# Shaping a nanobody against a Chitinophagaceae immunity protein

The target is immunity protein 10 of a polymorphic toxin system from Chitinophagaceae, possibly just one domain of it.

Target sequence: MAYEYYLQAYLNQEPQEIQVDFIIALLTKYISSAGENFVDICFDHENGCTIFMDRNSKFIGNLTISRPCSGPDFSELIYQLMQTGNFIFFEPDGKYPIILSANIEAHLPPEMIETLGKPKTAVSKEHFFELLANAR

Starting nanobody, 114 residues: QVQLVESGGGLVQVGGSLRLSCVVSGSVFSIYRMGWYRQAPGKRREMVADINQFGYIEYAGSVKGRFTISRDNAKKTSYLQMNNVKPEDTGVYYCRLLSFRSYWGQGTQVTVSS

A model of the two together, with the target as the first chain:
């Protein structure tokens, strides 16, 4: 079964429009290859993954990380990506979703909350790393 | 709520073809991935094929070149075209939909006979 992390941003229960250039800027130093709807990122010989995203749009709010790796650079990147908007992090069948600020919850679609459960709010980067490690 | 209804299963001769369909009904926020899994008697359920929202496809090695997955987002439907079927393709085929969580169909039997 494919294993994914989902990063999705919402504003007033609608997909948030984040300039794709902000996202690309965070990914640039890790990109090893790219296609129309994805980038492959690499942190070292054993740590890399594929991020699916619409690279041809001016705005995005939805990233899918396929076969996510582990390690501090990867966790840091997820945190930085989530700081670009009102992102919620979740995994299929995960224990809880994660947000970086409590006010983000009001922006999420109600169906998302009913399905995924109440998100946990990270109060610091270190707390986010703990939540991420225990989310599965 | 959300229901996945598979159709198209049945008896097929070795070397023949069969097309499975899976229709999603009910309210679903987004469909990030749709897939087909199968389970033979006494074995674990295994991935056969899946396709993400961008059209990126993965196949099990045992079916690559013989099976084709596709999806119609407007109809909320996925298809599995099974060609050149073999006896080892016999099993119950399950549709999987990934939205915020995994949803599964009830399954449809495919039996390959000589």
């Amino acid at each position: 079964m494919a294993y994914e992390y989902y990063l999705q941003a919402y504003l007033n229960q609608e997909p948030q429009e984040i300039q794709v250039d902000f996202i690309i800027a965070l990914l640039t130093k890790y990109i090893s290859s790219a296609g129309e709807n994805f980038v492959d990122i690499c942190f070292d010989h054993e740590n890399g993954c594929t991020i699916f995203m619409d690279r041809n749009s001016k705005f995005i709010g939805n990233l899918t990380i396929s076969r996510p790796c582990s390690g501090p650079d990867f966790s840091e990147l997820i945190y930085q990506l989530m700081q670009t908007g009102n992102f919620i992090f979740f995994e299929p069948d995960g224990k809880y979703p994660i947000i970086l600020s409590a006010n983000i919850e009001a922006h999420l679609p109600p169906e998302m909350i009913e399905t995924l459960g109440k998100p946990k709010t990270a109060v610091s980067k270190e707390h986010f790393f703990e939540l991420l490690a225990n989310a599965r | 709520q959300v229901q996945l209804v598979e159709s198209g299963g049945g008896l097929v001769q070795v070397g023949g073809s069969l097309r499975l369909s899976c229709v999603v009904s009910g309210s679903v926020f987004s469909i990030y991935r749709m897939g087909w899994y199968r389970q033979a008697p006494g074995k674990r359920r295994e991935m056969v094929a899946d396709i993400n929202q961008f059209g990126y496809i993965e196949y099990a090695g045992s079916v690559k070149g013989r099976f084709t997955i596709s999806r119609d987002n407007a109809k909320k439907t996925s298809y599995l075209q099974m060609n050149n079927v073999k006896p080892e393709d016999t099993g119950v085929y399950y549709c999987r939909l990934l939205s915020f969580r995994s949803y599964w169909g009830q399954g449809t039997q495919v039996t390959v006979s000589s």

The target site spans a strand surface (Glu4, Tyr6, Gln8, Phe52, Asn62, Phe90), nearby loops (Tyr10, Asn37, Met53, Arg67, Pro92, Asp93) and a helical patch (Glu111, Met112, Thr115, Leu116). Numbering is sequential along each chain rather than by antibody convention, and substitutions are always in the binder.

Every structure and effect on binding here is a model's prediction, not a measurement. Each variant is compared with the baseline, the best design so far.

## Tyr54

Problem: Phe54, in CDR2, rests against target Asn37, Phe52, Met53 and Asp54. What does tyrosine in its place do?

Solution: The predicted effect is positive, and Tyr54 enters the baseline. The ring keeps only target Asn37 and Phe52, so the contacts do not explain the gain.

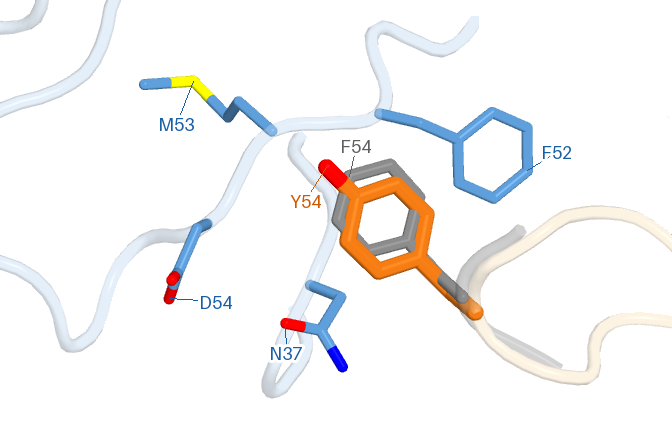
Tyrosine in place of Phe54 near target Asn37, Phe52, Met53 and Asp54, with the old side chain gray, the new one orange and target residues blue. The close-ups each come from a single predicted structure, whose polar contacts are dashed; a bond that most other predictions lack is treated as absent in the text.

## Glu52, Trp56, Tyr58 and Asp100

Problem: Asn52 grazes target Phe52, Tyr56 contacts target Phe38 and Phe52, Glu58 pairs with target Arg67, and Phe100 covers the helical patch. What follows from glutamate, tryptophan, tyrosine and aspartate in their respective places?

Solution: The variant scores far below the baseline, with no reliable binding pose. Losing a salt bridge and putting charge against target Met112 and Leu116 are both plausible causes.

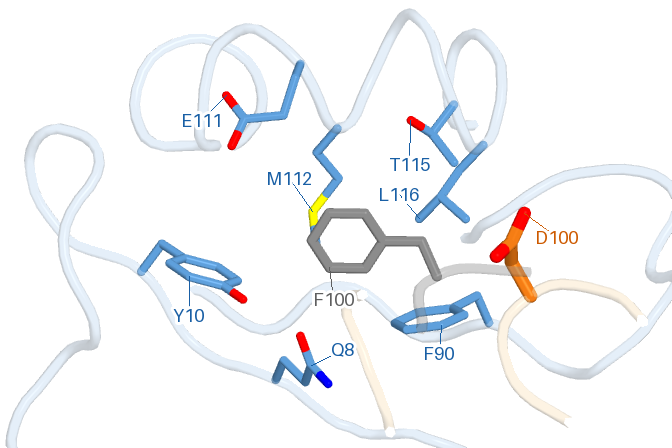
Aspartate in place of Phe100, with target Phe90, Glu111, Met112 and Leu116.

## Glu29, Asp53 and Glu100

Problem: Phe29 lies on target Tyr10, Gln53 brushes target Asn62 and Thr64, and Phe100 meets the helical patch. What about glutamate in place of both phenylalanines and aspartate in place of Gln53?

Solution: The predicted effect is strongly negative, and the placement is uncertain. Acid at position 100 may suit the largely nonpolar patch poorly, though it is not tested alone.

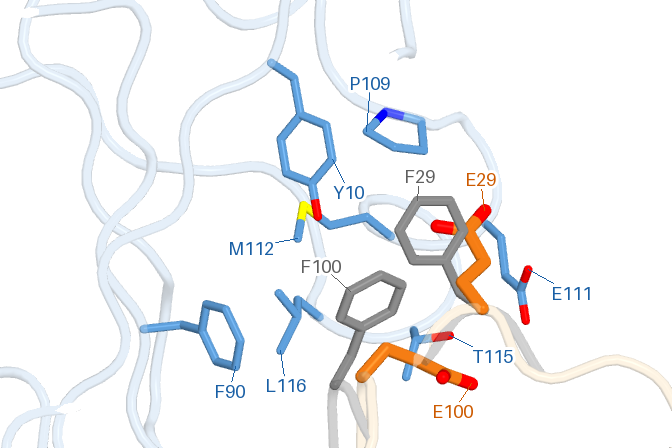
Glutamates in place of Phe100 and Phe29, overlaid on the earlier pose near target Tyr10, Glu111 and Met112.

## Thr33

Problem: Arg33, in CDR1, forms a salt bridge with target Glu4. How does threonine fare in its place?

Solution: It scores far lower, without a dependable pose. Threonine is short and uncharged, so the missing bridge probably matters in this baseline.

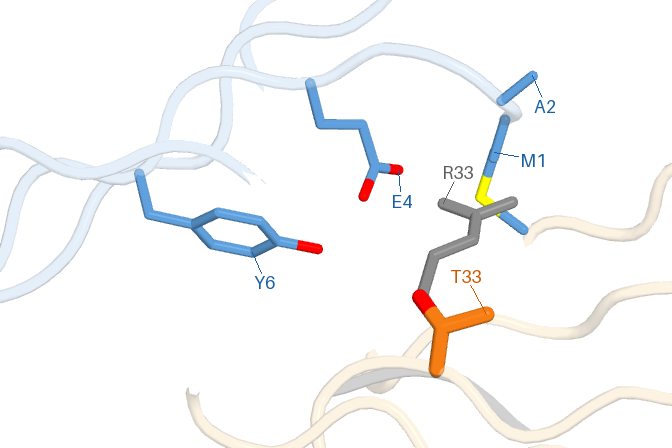
Threonine in place of Arg33, with target Glu4 and Tyr6.

## Tyr29, Thr32 and Glu54

Problem: Phe29 touches target Tyr10, Tyr32 lies on target Tyr6 and hydrogen-bonds to Gln8, and Tyr54 meets target Asn37 and Phe52. What if tyrosine, threonine and glutamate respectively take their places?

Solution: The predicted effect is sharply negative, and no convincing complex emerges. Less nonpolar surface against the target's aromatic rings may be responsible.

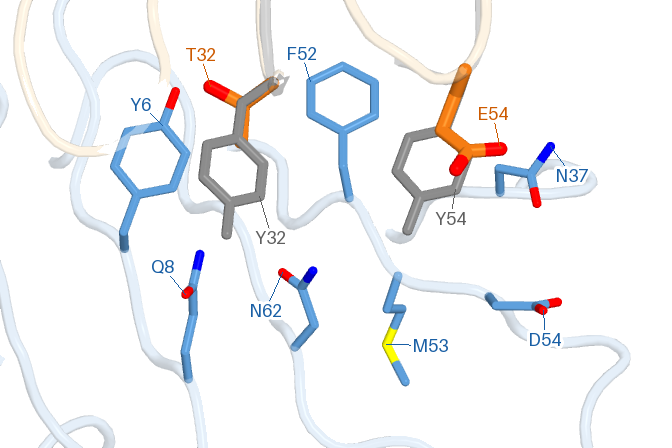
Glutamate in place of Tyr54 and threonine in place of Tyr32, overlaid on the earlier pose near target Tyr6, Gln8 and Phe52.

## Asn54, Asp56, Val99 and Gly101

Problem: Tyr54 and Tyr56 both contact target Phe52, Ser99 has no steady partner, and Arg101 touches target Thr115. What do asparagine, aspartate, valine and glycine do in their respective places?

Solution: This variant falls far below the baseline and cannot be placed confidently. Removing both rings from target Phe52 is a likely contributor.

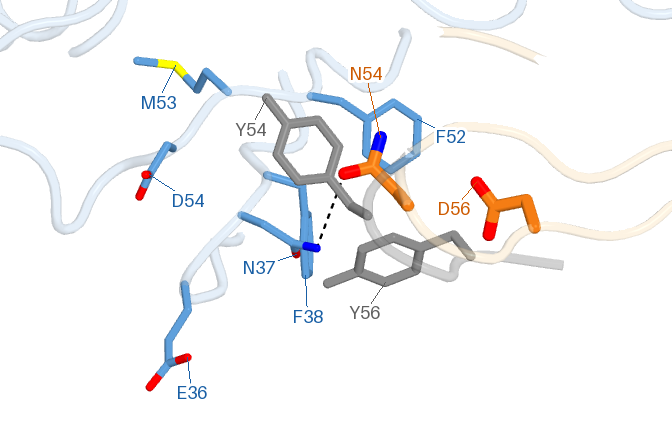
Asparagine in place of Tyr54 and aspartate in place of Tyr56, with target Asn37, Phe38 and Phe52.

## Tyr29, Leu56 and Glu101

Problem: Phe29 contacts target Tyr10, Tyr56 target Phe38 and Phe52, and Arg101 target Thr115. What comes of tyrosine, leucine and glutamate in their respective places?

Solution: The predicted effect is negative, with an unreliable pose. The lost ring at 56 or the reversed charge at 101, facing an acidic target, could explain it.

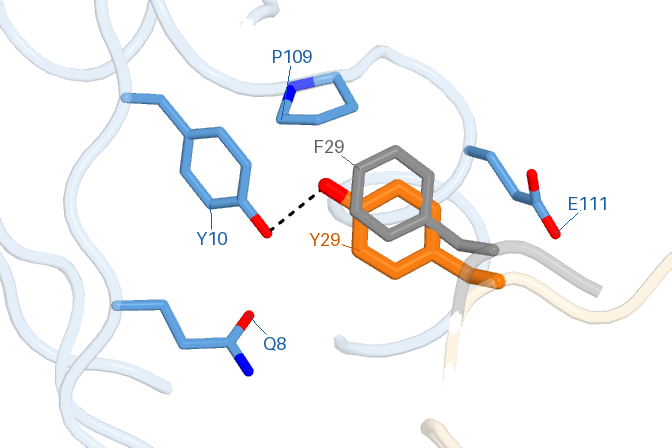
Tyrosine in place of Phe29, with target Tyr10, Pro109 and Glu111.

## Leu31

Problem: Ile31 makes no steady target contact. Does leucine in its place matter?

Solution: It scores below the baseline, and the pose is uncertain. Contacts offer no explanation, though altered branching might reshape CDR1.

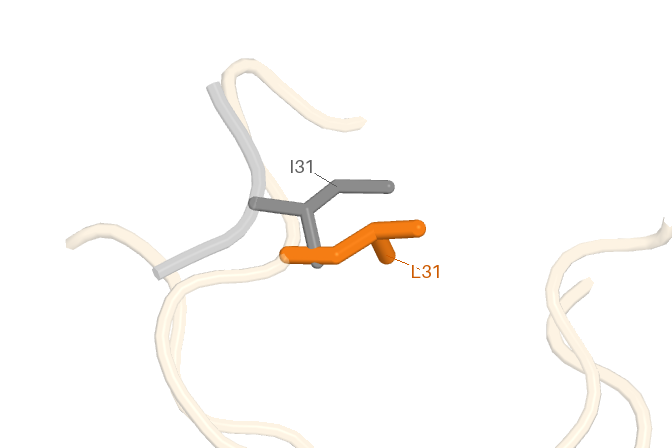
Leucine in place of Ile31, with no target residue near enough to draw.

## Leu32, Phe54 and Tyr100

Problem: Tyr32 engages target Tyr6 and Gln8, Tyr54 target Asn37 and Phe52, and Phe100 the helical patch. What happens with leucine, phenylalanine and tyrosine in their respective places?

Solution: The variant scores above the baseline and replaces it. Leu32 gives up the hydrogen bond but lies against target Tyr6 and Phe90, while Tyr100 reaches Phe90 and leaves Glu111. Phe54 adds target Met53, Asn62 and a backbone hydrogen bond with Asn37. Gln53 now bonds to target Asn62, and Tyr56 loses target Phe38. Fuller packing around Phe90 may help, but no single substitution can be credited.

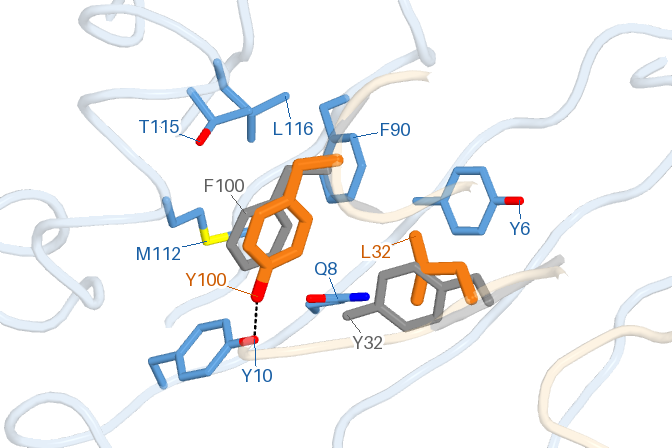
Tyrosine in place of Phe100 and leucine in place of Tyr32, with target Tyr6, Phe90 and Met112.

## Gln32

Problem: Leu32 sits against target Tyr6 and Phe90. What does glutamine in its place do?

Solution: The predicted effect is negative. Gln32 keeps target Tyr6 and hydrogen-bonds to Gln8 but loses Phe90, suggesting that nonpolar packing is worth more here than that bond.

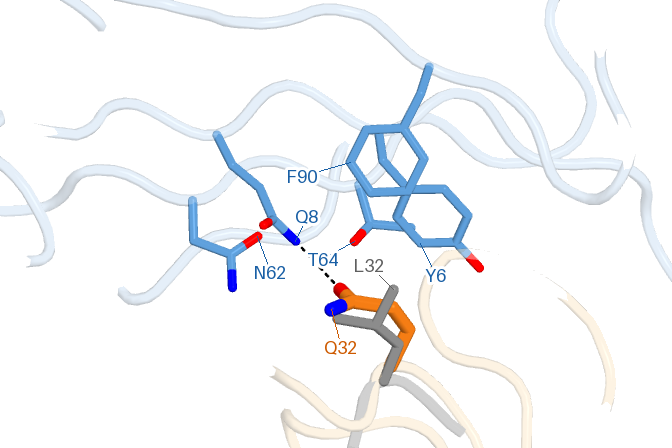
Glutamine in place of Leu32, with target Tyr6, Gln8 and Phe90.

## His33, Tyr52 and Arg102

Problem: Arg33 pairs with target Glu4, Asn52 skims target Phe52, and Ser102 has no steady contact. How do histidine, tyrosine and arginine fare in their respective places?

Solution: Together they score far lower, leaving no trustworthy pose. Mostly neutral histidine would probably weaken the pairing with Glu4, and the other two add bulk.

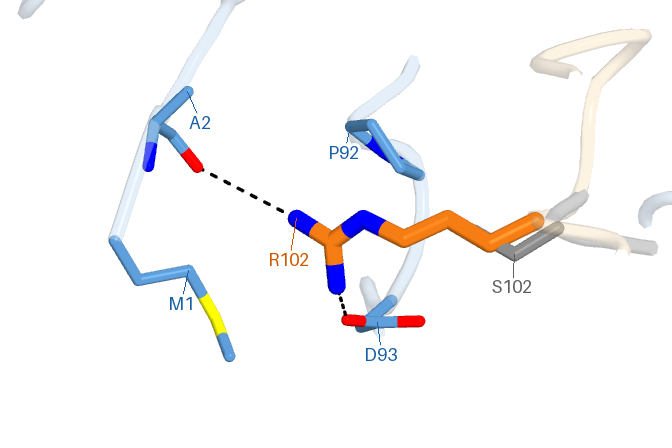
Arginine in place of Ser102, with target Pro92 and Asp93.

## His54

Problem: Phe54 contacts target Asn37, Phe52, Met53 and Asn62. What about histidine in its place?

Solution: The predicted effect is strongly negative, and the model cannot settle on a pose. Phenylalanine and tyrosine both serve here, so histidine's smaller, more polar ring may pack too poorly.

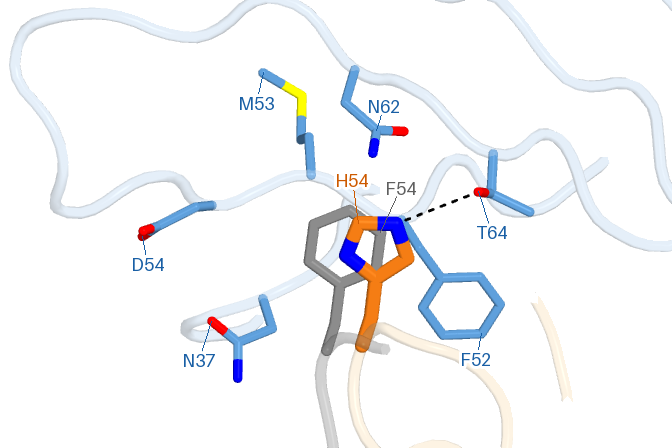
Histidine in place of Phe54, with target Asn37, Phe52, Met53 and Asn62.

## Asp29

Problem: Phe29 now rests on target Glu111. What follows from aspartate in its place?

Solution: The predicted effect is neutral, so the baseline stands. Asp29 touches Glu111 despite their like charges, while Ser102 gains hydrogen bonds to target Asp93. These changes may cancel, or position 29 may simply be tolerant.

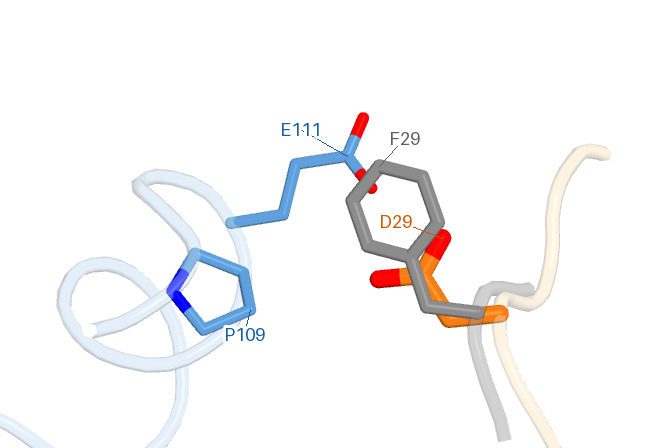
Aspartate in place of Phe29, with target Pro109 and Glu111.

## Phe32

Problem: Leu32 touches target Tyr6 and Phe90. How does phenylalanine do in its place?

Solution: It scores far below the baseline, with no credible pose. A rigid ring may fit badly in this arrangement, although tyrosine's fit in earlier baselines argues against size alone.

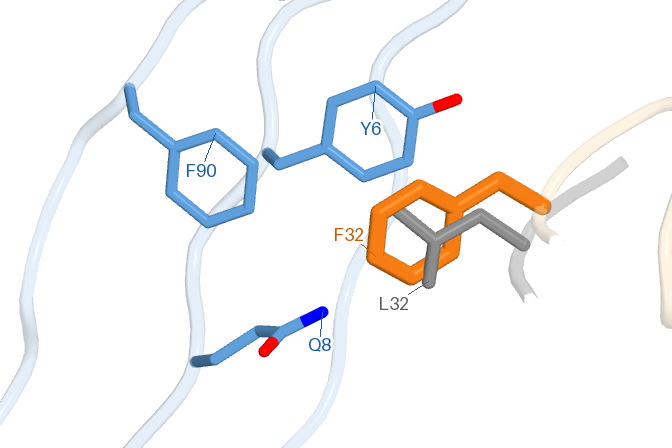
Phenylalanine in place of Leu32, with target Tyr6, Gln8 and Phe90.

## Tyr29

Problem: Phe29 contacts target Glu111. What does tyrosine in its place do by itself?

Solution: It scores about level and is not kept. Tyr29 adds target Pro109, while Phe54 loses its backbone bond with target Asn37. Position 29 again appears permissive.

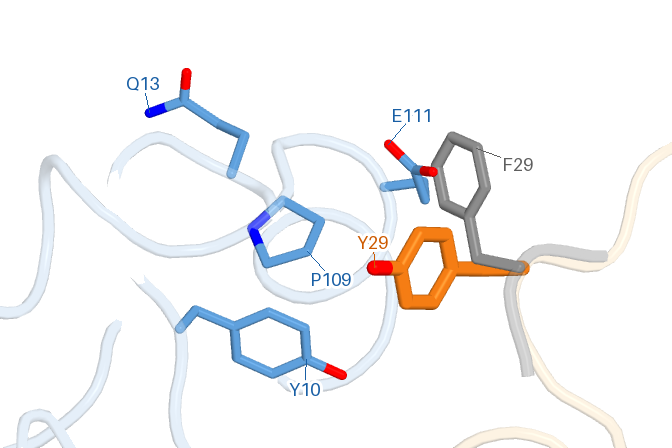
Tyrosine in place of Phe29, with target Tyr10, Pro109 and Glu111.

## Asn27, His53, Met100 and His101

Problem: Ser27 hydrogen-bonds to target Glu111 and Gln53 to target Asn62. Tyr100 spans target Phe90 and the helical patch, and Arg101 grazes target Asp93. What if asparagine, histidine, methionine and histidine respectively take their places?

Solution: The prediction hardly changes, and the baseline stays. Asn27 and His53 bond to the same partners, and His101 still grazes Asp93. Met100 keeps Phe90 and Leu116 but shifts toward the target loop from Asp93 to Pro97. Val28 and Ile31 gain contacts as Phe29 and Leu32 lose some, suggesting an even trade.

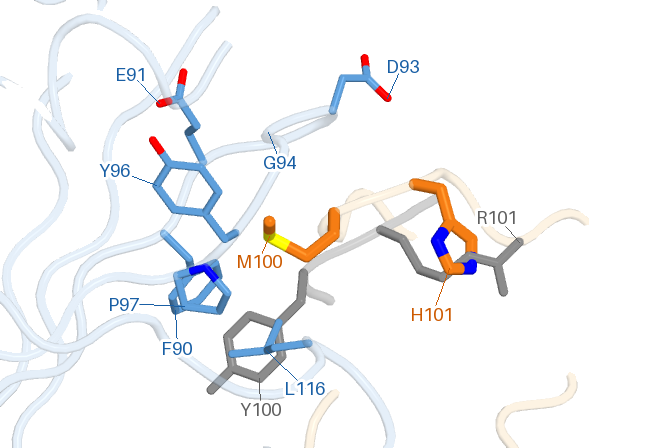
Methionine in place of Tyr100 and histidine in place of Arg101, with the old binder overlaid on the new pose near target Phe90, Asp93 and Leu116.

## Ile29, Leu33, Phe98 and Thr102

Problem: Phe29 touches target Glu111, Arg33 pairs with target Glu4, Leu98 brushes target Tyr6, and Ser102 lacks a steady partner. What do isoleucine, leucine, phenylalanine and threonine do in their respective places?

Solution: The predicted effect is positive, and all four join the baseline. Ile29 meets target Glu111 and Met112, Phe98 lies against target Tyr6, Phe90 and Pro92, Thr102 hydrogen-bonds to target Asp93, and Tyr100 adds target Gln8. Leu33 only skims target Glu4 and Tyr6, so the combined gains apparently outweigh the lost salt bridge.

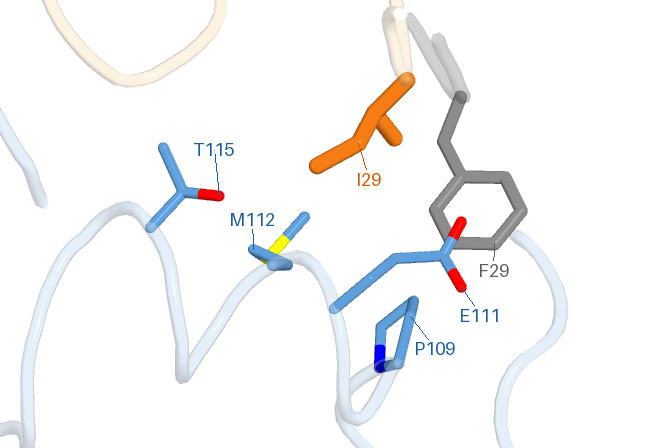
Isoleucine in place of Phe29, with target Pro109, Glu111, Met112 and Thr115.

## Lys33

Problem: Leu33 makes only glancing contact with target Glu4 and Tyr6. What does lysine in its place do?

Solution: The variant scores above the baseline and succeeds it. Lys33 lies along Glu4 and restores the salt bridge, the likely source of the gain.

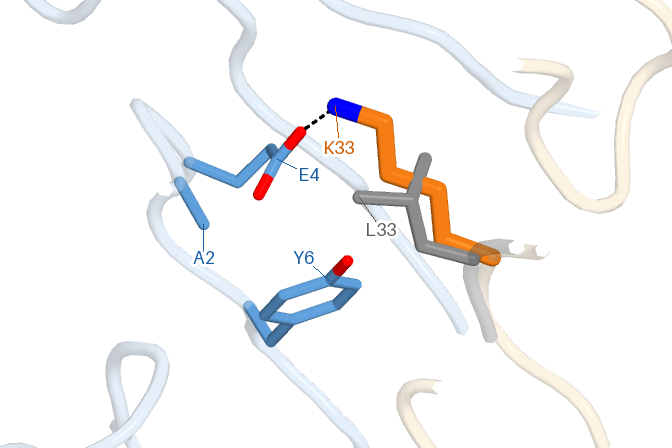
Lysine in place of Leu33, with target Glu4 and Tyr6.

## What the target wants

The Lys33 variant is the best overall, scoring far above the start with a confidently predicted interface.

Final sequence: QVQLVESGGGLVQVGGSLRLSCVVSGSVISILKMGWYRQAPGKRREMVADINQFGYIEYAGSVKGRFTISRDNAKKTSYLQMNNVKPEDTGVYYCRLFSYRTYWGQGTQVTVSS

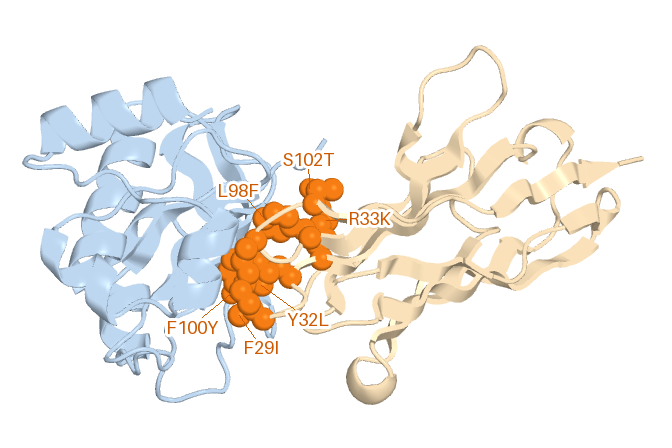
The final complex, with the target pale blue, the binder pale orange and side chains that differ from the start as orange spheres.

The predictions favor nonpolar packing around target Tyr6 and Phe90, supplied by binder Leu32, Phe98 and Tyr100. Position 100 suits a large, uncharged side chain that also reaches the helical patch. They favor phenylalanine or tyrosine at 54, beside Tyr56, against target Phe52, and a long positive side chain at 33 for target Glu4. Binder Glu58 pairs with target Arg67 and Gln53 bonds to target Asn62, though neither is tested alone. Position 29 accepts varied chemistry.

The predictions argue against glutamine or phenylalanine at 32, threonine at 33, histidine at 54 and leucine at 31. Acids at 54, 56, 100 or 101 also look unfavorable, but that evidence comes only from combined substitutions.